Side-chain substitutions in an antibody Fv against a Rhizobium XRE-family regulator

A protein surface that mixes exposed hydrophobic groups with charges of both signs poses a chemical problem: a binder must cover the nonpolar parts without leaving the polar ones stripped of water and unpaired. The target here, a Rhizobium transcriptional regulator with an XRE-family helix-turn-helix domain, presents such a surface across its helices and connecting loops. All structures and binding effects described below are computed, and none is measured.

Target sequence: MSISLSNLDKSNAQPIPPVNAAAVLRTARETIGYSVDDLAVTCGLLVAEIEEVESGEDTDSAKIKRIAAALQLPLTSLGLE

Starting antibody Fv: VH: QVQLQESGPGLVKPSETLSLTCTVSGFSLTNFYIHWVRQAPGKGLEWLGVINLKGSTSYNTPFTSRLTISVDTSKNQFSLKLSSVTAADTAVYYCARSNVDDDWHWGQGTLVTVSS VL: EIVLTQSPDFQSVTPKEKVTITCRASQSVLSFLHWYQQKPDQSPKLLIKHVSELQSGIPSRFSGSGSGTDFTLTINSLEAEDAATYYCQQSLAFPFTFGQGTKLEIK

Co-folded model of the target and the binder:
Amino acid sequence: MSISLSNLDKSNAQPIPPVNAAAVLRTARETIGYSVDDLAVTCGLLVAEIEEVESGEDTDSAKIKRIAAALQLPLTSLGLE
Amino acid sequence: QVQLQESGPGLVKPSETLSLTCTVSGFSLTNFYIHWVRQAPGKGLEWLGVINLKGSTSYNTPFTSRLTISVDTSKNQFSLKLSSVTAADTAVYYCARSNVDDDWHWGQGTLVTVSS
Amino acid sequence: EIVLTQSPDFQSVTPKEKVTITCRASQSVLSFLHWYQQKPDQSPKLLIKHVSELQSGIPSRFSGSGSGTDFTLTINSLEAEDAATYYCQQSLAFPFTFGQGTKLEIK
């Protein structure tokens, strides 16, 4: 059975692969040239907390949302919405 | 139901170290932060720094050379030490608990007077 | 450091009137803007978090609005018990900062 992607604005209802939020966040930070220290100050999280999120050790959605907001990433790019 | 209680000496001599303790009770099992905030008499609120349960800290820039915030999780106690105090450090000192969702709860505050 | 500037510094108001207090941030704080009430000899009390989220036990006459850099606390139909100093606070970026405060008195 196939599902038409036109019903979803460019989608054939194919599942989107799981998003590795940790990797997406780290790549985005590095792309804009932020150190972990720069990001920690910018999003009001401690340096160790940024490191734990970027390693995948901490999956707290509220921390991920703070980092995403500071990096101007839509939550959909992280699989959170 | 979250309760925070600041304690410590109310009078500290100039050039000495101000030392305060915050005891936290009546809370959930989730991670939280302890902030120290002070308010000089008749003045506004000044954020000093923050610590998490693992002991990681961030300090407001003017205080980085004098301020130490620490935690003893076995006692649910958080400590503030501010060295080399002057009269400008006279204030009510608050500890406050927050989490990543910005749920904030404040202690009653304790007045510390720096005077000879 | 993100500076929060409140307006006015002081306001004397008549009960039942509508009061607005503004908070302007020196750069965007997104939605990480909170409002506190502080009465004499008491600790700050969180009224509203994240711009407009009224906290449990706070009367519905309190509301918040705004986004980015411009925020407003509104008290509809002021009560005598609302005489206090009000602070905005941002929790987007370290160091966390407070506005200078707005003192409300009852005429």
């Amino acid at each position: 059975m196939s599902i038409s992607l036109s019903n979803l604005d460019k989608s054939n209802a194919q599942p989107i692969p799981p998003v590795n939020a940790a990797a997406v966040l780290r790549t985005a930070r590095e792309t804009i040239g932020y150190s972990v220290d720069d990001l920690a100050v910018t999003c009001g999280l401690l340096v160790a907390e940024i490191e734990e999120v970027e390693s995948g050790e901490d999956t707290d959605s509220a921390k991920i949302k703070r980092i995403a907001a500071a990096l101007q990433l839509p939550l959909t790019s992280l699989g959170l919405e | 139901q979250v309760q925070l209680q600041e304690s410590g000496p109310g009078l500290v001599k100039p050039s000495e170290t101000l030392s305060l303790t915050c005891t936290v009770s009546g809370f959930s099992l989730t991670n939280f932060y302890i902030h120290w905030v002070r308010q000089a008499p008749g003045k506004g609120l000044e954020w000093l720094g923050v610590i998490n349960l693992k002991g990681s800290t961030s300090y407001n820039t003017p205080f980085t050379s004098r301020l130490t915030i620490s935690v003893d999780t076995s006692k649910n106690q958080f400590s503030l030490k501010l060295s080399s105090v002057t009269a400008a450090d006279t204030a009510v000192y608050y500890c406050a608990r927050s989490n990543v969702d910005d749920d904030w709860h404040w202690g009653q505050g304790t007045l510390v007077t720096v005077s000879s | 450091e993100i500076v929060l500037t409140q307006s006015p510094d002081f306001q004397s108001v008549t009960p039942k009137e509508k009061v607005t207090i503004t908070c302007r941030a020196s750069q965007s704080v997104l939605s990480f803007l909170h409002w506190y009430q502080q009465k004499p000899d008491q600790s700050p009390k969180l009224l509203i978090k994240h711009v407009s989220e009224l906290q449990s036990g706070i009367p519905s006459r309190f509301s918040g609005s705004g986004s980015g850099t411009d925020f407003t606390l509104t008290i509809n139909s002021l009560e005598a018990e609302d005489a206090a100093t009000y602070y905005c606070q941002q929790s987007l970026a370290f160091p966390f900062t407070f506005g200078q405060g707005t003192k409300l008195e009852i005429k």

Binder residues carry H: for the heavy chain or L: for the light, and target residues have no prefix. Numbering is sequential along each chain. In the starting model, H:Tyr33, H:Asn52, H:Ser56 and L:Phe94 surround Leu46, and CDR-L3 hydrogen-bonds to the backbone of Val41 and Gly44. H:Lys54 pairs with Glu52, and H:Asp102 with Arg66. Each variant is built on and compared with the working design, the best obtained up to that point.

The first variant carries H:Y33H in CDR-H1, where the tyrosine lies against Leu46 and Glu49 and hydrogen-bonds to the latter. The change greatly decreases predicted affinity for the target. Histidine keeps the Glu49 bond and H:Asn52 adds another, but position 33 no longer reaches Leu46, and L:Phe94 loses its backbone bond to Val41. The added polar contact apparently cannot make up for these losses.

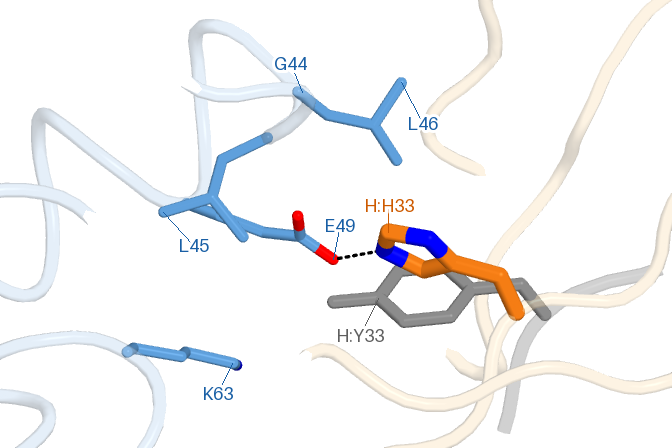
H:Y33H near Leu46 and Glu49, with the old side chain in gray, the new one in orange and target residues in blue. Only one of the repeated predictions is pictured each time, with dashes for its possible hydrogen bonds; the text follows the consensus of the predictions, so the two can differ.

H:S56R replaces a CDR-H2 serine touching Leu46, and the accompanying L:F96Y replaces a CDR-L3 phenylalanine that only grazes Gly44. The pair leaves the Fv a much weaker predicted binder. No reliable bound structure emerges, so contacts cannot explain the loss, and neither substitution can be singled out.

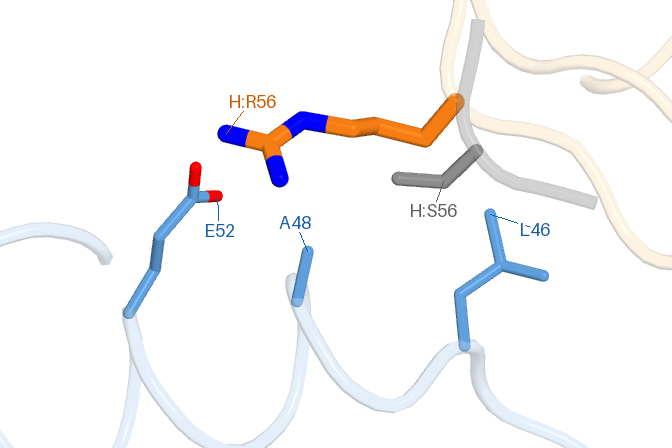
H:S56R beside Leu46, Ala48 and Glu52.

In CDR-H3, H:V100T alters a valine resting against Ala62 and Lys63. In silico, the substitution should raise affinity, and it enters the working design. Threonine keeps the Lys63 contact and gives up Ala62, which does not itself explain the gain. A hydroxyl in place of a methyl may better suit the charged surroundings while preserving the branched shape.

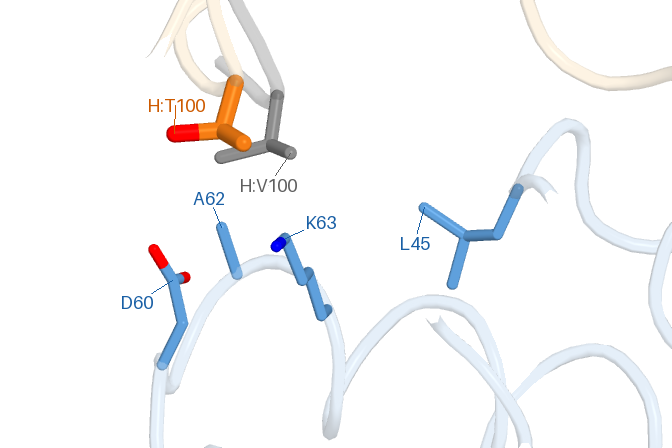
H:V100T with Asp60, Ala62 and Lys63.

H:Y33H is then made alongside the retained H:Thr100, again replacing the tyrosine that contacts Leu46 and Glu49. The computed result is far weaker binding. As before, H:Asn52 gains a bond to Glu49 while histidine misses Leu46. H:Thr100 picks up a backbone hydrogen bond to Arg66 as L:Leu92 loses one, and L:Ala93 meets Val41 as L:Phe94 lets go of it. The repeated loss suggests that tyrosine's longer reach both covers Leu46 and helps seat CDR-L3.

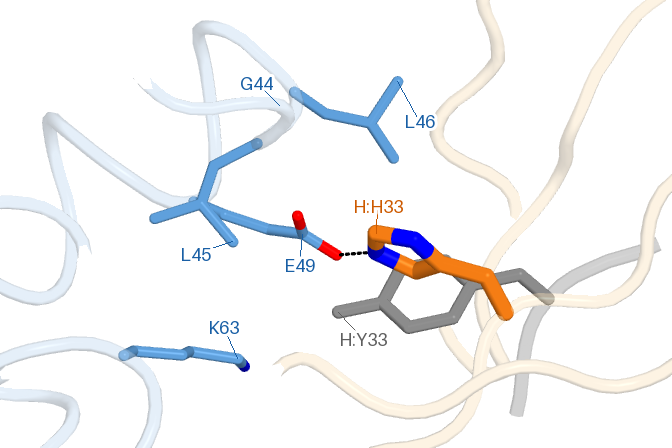
H:Y33H with Gly44, Leu45, Leu46, Glu49 and Lys63.

L:L92I and L:F94S come together in CDR-L3. The leucine makes backbone hydrogen bonds to Gly44 and Arg66, while the phenylalanine bonds to the Val41 backbone and covers Val41, Gly44, Leu45 and Leu46. The prediction reads as a large loss in affinity. The model cannot place this variant with confidence. Removing the aromatic ring is a plausible cause, although branching next to the backbone at position 92 could contribute.

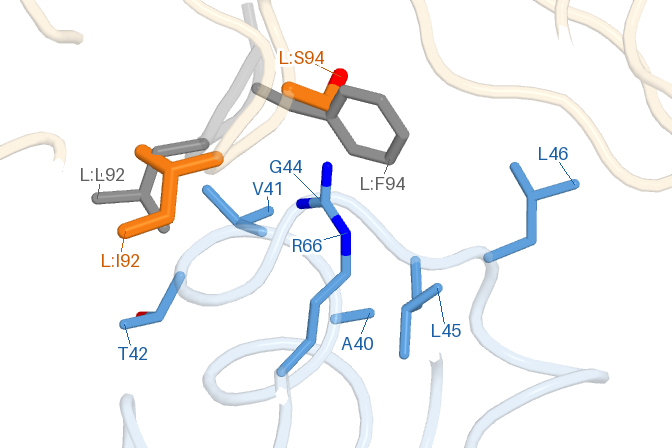
L:L92I and L:F94S laid onto the earlier design's pose, near Val41, Gly44, Leu46 and Arg66.

L:F94I changes only the phenylalanine lying over Val41 and the Gly44 to Leu46 loop. This substitution sharply decreases modelled affinity. Again the binding geometry is unresolved. Hydrophobicity alone seems insufficient here, perhaps because a flat ring fits over the exposed backbone at glycine better than a branched aliphatic group does.

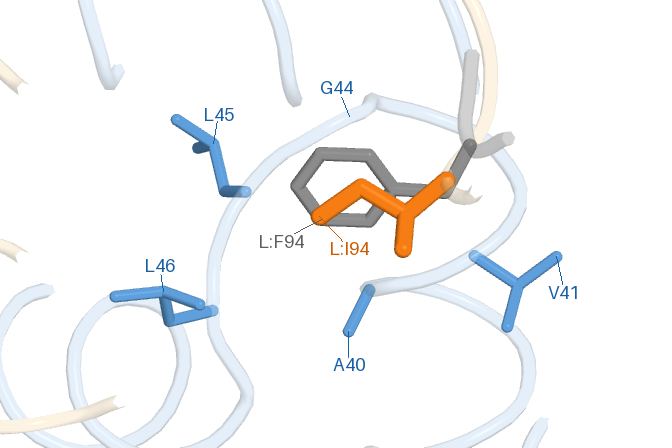
L:F94I beside Val41, Gly44, Leu45 and Leu46.

H:K54Q puts a neutral amide in place of the CDR-H2 lysine that forms a salt bridge with Glu52. It is predicted to leave the Fv a far weaker binder. Glutamine makes no persistent contact with the target, which suggests that the position depends on positive charge and reach more than on polarity alone.

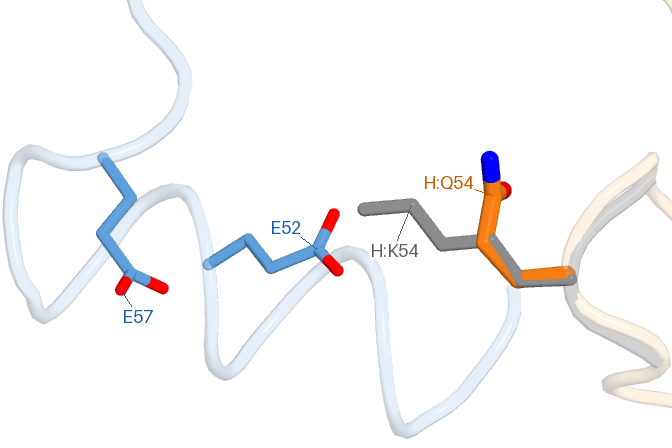
H:K54Q with Glu52 and Glu57.

In CDR-L1, L:F32Y adds a hydroxyl to the ring lying against Arg66. By calculation, this should raise affinity, and it joins H:V100T in the working design. Tyrosine contacts the same arginine with no new hydrogen bond evident, so the reason is uncertain. A phenol may be a better neighbor for the guanidinium group, or more comfortable where the ring edge meets water.

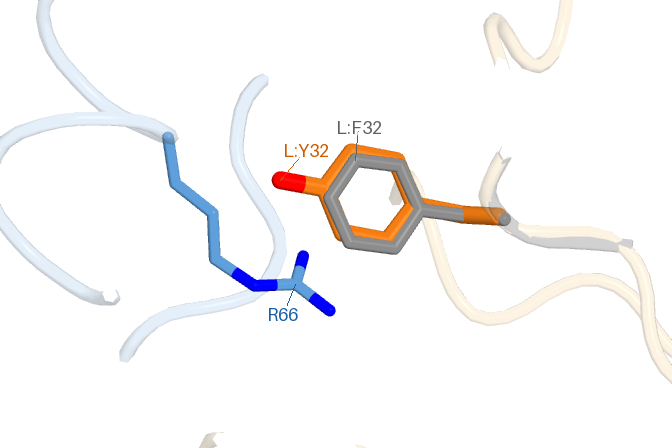
L:F32Y beside Arg66.

H:K54E and L:F94E place glutamates where lysine pairs with Glu52 and where phenylalanine covers Val41 and the Gly44 to Leu46 loop. Computed binding is much weaker. No dependable complex is available to inspect. Repulsion from Glu52 and a charge on a nonpolar patch are both plausible penalties, and this variant does not separate them.

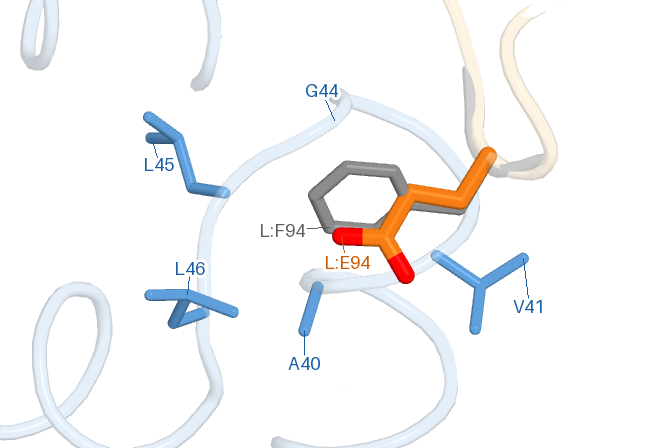
L:F94E laid onto the earlier design's pose, near Val41, Gly44, Leu45 and Leu46.

H:S56W exchanges the small serine beside Leu46 for an indole. The expected effect is a large loss in affinity. Tryptophan touches more of the target, reaching Ala48, Glu49 and Glu52 as well as Leu46. That coverage may be costly, since a bulky ring could crowd the site and screen the glutamates from water without balancing their charge.

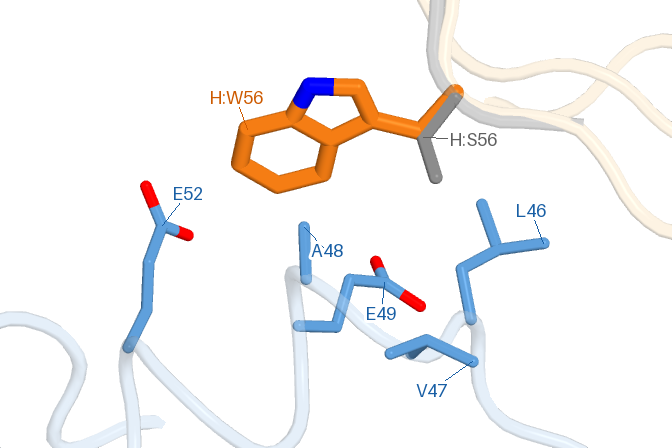
H:S56W with Leu46, Ala48, Glu49 and Glu52.

L:S91A and L:L92W alter adjacent CDR-L3 residues. Both originals make backbone hydrogen bonds to Arg66, and the leucine also bonds to the Gly44 backbone. Together the changes increase predicted affinity, and both pass into the working design. The backbone bonds persist, while tryptophan spreads over Cys43, Arg66, Ala69 and Ala70. H:Thr100 also now touches and hydrogen-bonds to Asp60. Covering this largely nonpolar patch is a likely benefit, although the effect of tryptophan cannot be separated from that of alanine.

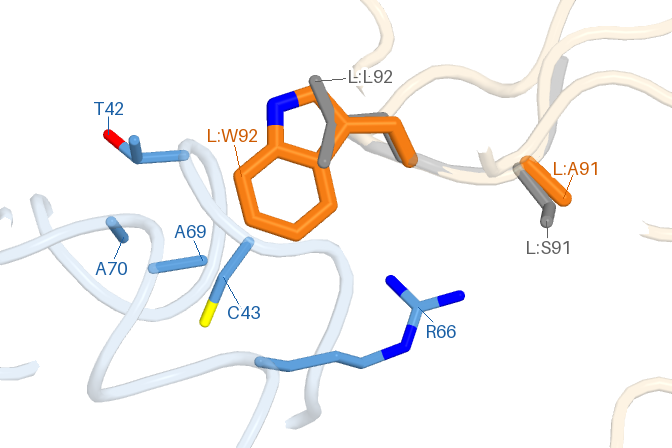
L:S91A and L:L92W with Cys43, Arg66, Ala69 and Ala70.

H:S56D introduces an acid at the serine next to Leu46. It leaves the Fv about an equally good binder in the model and is not retained. Aspartate touches Leu46 and Ala48 but sits near the like charge of Glu52, and H:Thr100 loses its bond to Asp60. These effects may offset one another. Compared with tryptophan, the result suggests that size matters more than charge here.

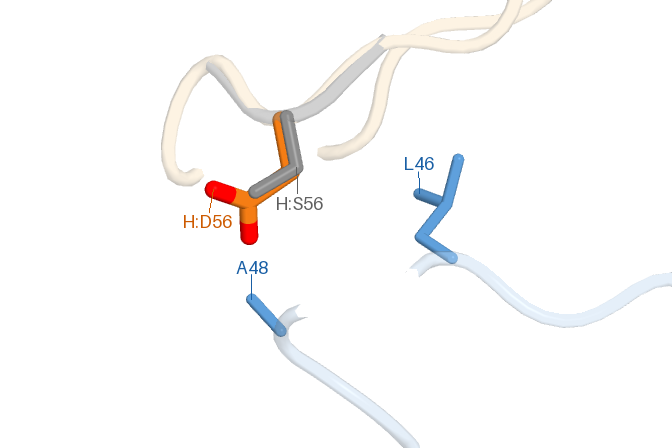
H:S56D beside Leu46 and Ala48.

L:Y32F removes the hydroxyl from the ring against Arg66, while L:W92F shrinks the residue covering Cys43, Arg66, Ala69 and Ala70. In silico, the combination should lower affinity. L:Phe32 still meets Arg66, but L:Phe92 retains only the backbone bonds, and H:Thr100 loses contact with Asp60. The smaller ring seems unable to span the patch, though undoing the earlier gain at position 32 may also account for the decline.

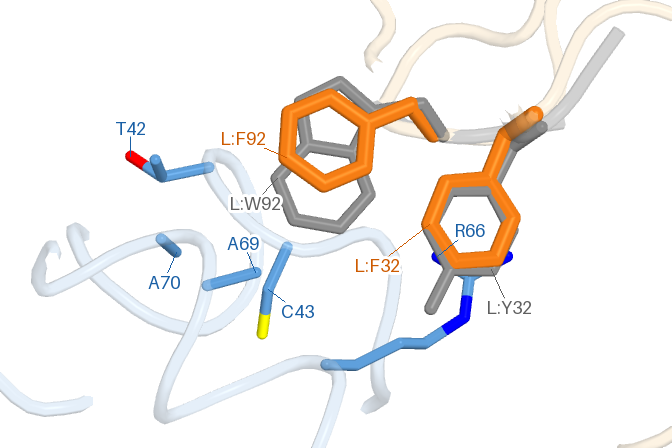
L:Y32F and L:W92F with Cys43, Arg66, Ala69 and Ala70.

L:F94Y adds a hydroxyl to the ring over Val41, Gly44, Leu45 and Leu46. Computed binding is essentially unaltered, and phenylalanine stays. Tyrosine preserves the existing contacts and adds a hydrogen bond to the Gly44 backbone, while the bond between H:Thr100 and Asp60 disappears. Set beside the isoleucine result, this points to the aromatic ring as the important feature.

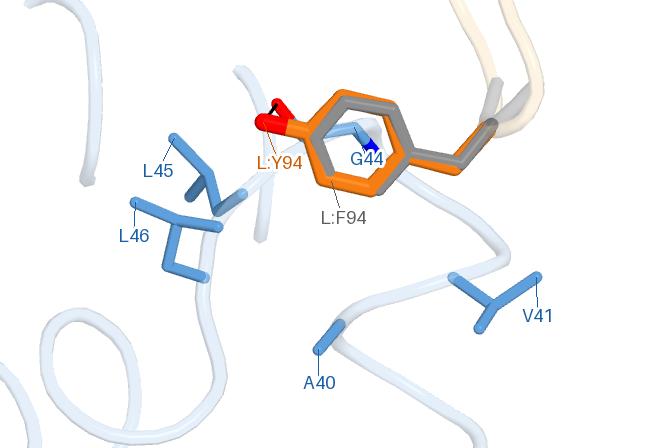
L:F94Y with Val41, Gly44, Leu45 and Leu46.

H:Y33L replaces the tyrosine on Leu46 and Glu49, and H:D102A replaces the CDR-H3 aspartate paired with Arg66. The prediction points to a large drop in affinity. The model settles on no trustworthy arrangement. Neither new side chain can supply its predecessor's hydrogen bond or salt bridge, so either or both may be responsible.

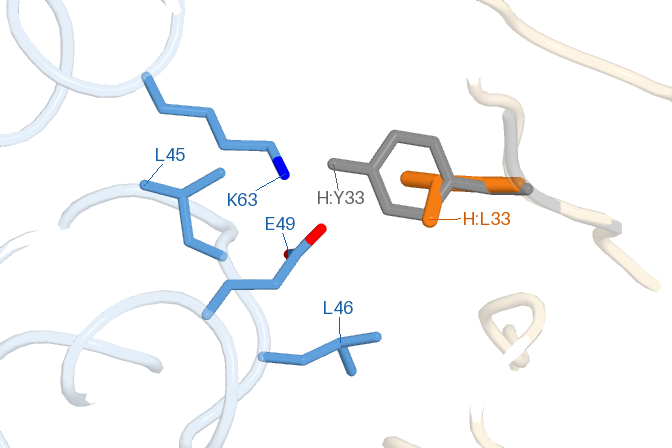
H:Y33L laid onto the earlier design's pose, near Leu45, Leu46, Glu49 and Lys63.

L:W92E substitutes an acid for the tryptophan that covers Cys43, Arg66, Ala69 and Ala70 and makes backbone bonds to Gly44 and Arg66. The change greatly decreases predicted affinity. The Fv docks differently, with L:Glu92 making a backbone hydrogen bond to Ser4 and none of the former contacts. Despite the nearby arginine, the original site appears to favor a nonpolar side chain.

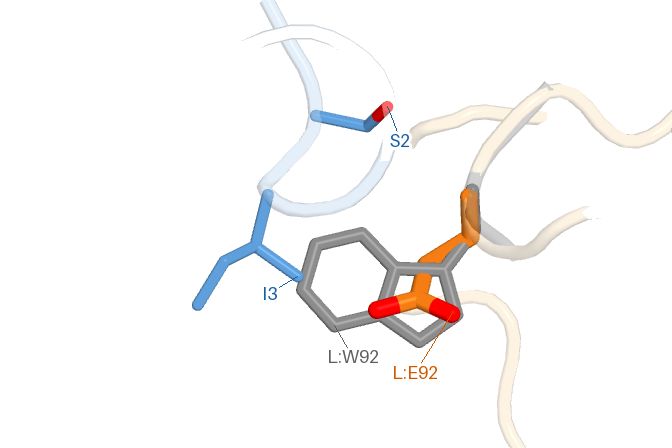
L:W92E near Ser2 and Ile3, with the old binder laid onto the new pose.

H:T57I changes a CDR-H2 threonine in marginal contact with Leu46. It leaves predicted binding about as strong as before and is not adopted. Isoleucine likewise only brushes Leu46, and a hydrogen bond from H:Asn31 to Asp60 is lost. The position is probably too peripheral for extra hydrophobicity to help.

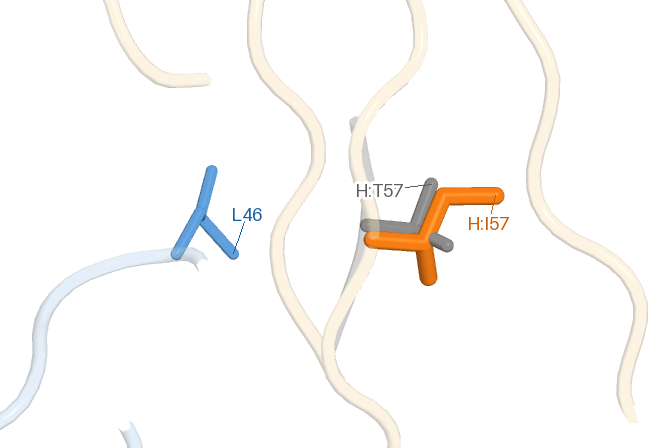
H:T57I beside Leu46.

The best design overall combines H:V100T, L:F32Y, L:S91A and L:L92W. It is predicted to bind far better than the starting Fv, and its interface is modelled with confidence.

Final antibody Fv: VH: QVQLQESGPGLVKPSETLSLTCTVSGFSLTNFYIHWVRQAPGKGLEWLGVINLKGSTSYNTPFTSRLTISVDTSKNQFSLKLSSVTAADTAVYYCARSNTDDDWHWGQGTLVTVSS VL: EIVLTQSPDFQSVTPKEKVTITCRASQSVLSYLHWYQQKPDQSPKLLIKHVSELQSGIPSRFSGSGSGTDFTLTINSLEAEDAATYYCQQAWAFPFTFGQGTKLEIK

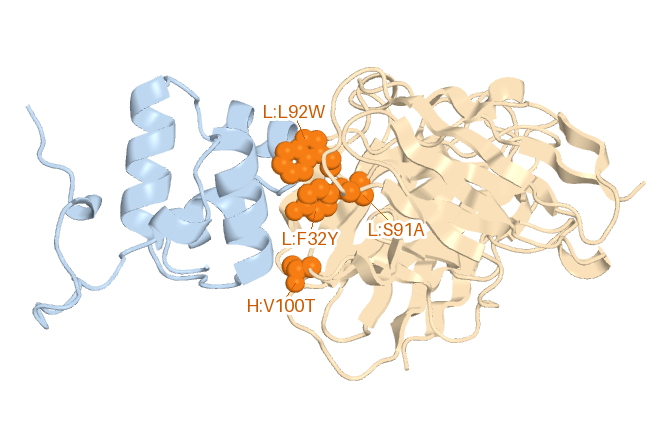
The whole final complex, with the target in pale blue, the binder in pale orange and side chains that differ from the start as orange spheres.

For this target, the predictions favor aromatic coverage of the nonpolar surface, flanked by complementary charges. Around Leu46, they favor H:Tyr33, which also bonds to Glu49, and phenylalanine or tyrosine at L:94. Around Arg66, they favor L:Tyr32 and the pairing of L:Ala91 with L:Trp92, whose indole reaches Cys43, Ala69 and Ala70, with the CDR-L3 backbone bonds to Val41, Gly44 and Arg66 intact. The preferred polar residues are H:Lys54 opposite Glu52 and H:Thr100 beside Asp60 and Lys63. H:Asp102 pairs with Arg66 in the final model, although its contribution is never isolated.

The predictions tolerate serine or aspartate at H:56 and threonine or isoleucine at H:57. They disfavor bulk at H:56, smaller replacements for H:Tyr33, loss of the positive charge at H:54, an acid at L:92 and nonaromatic residues at L:94.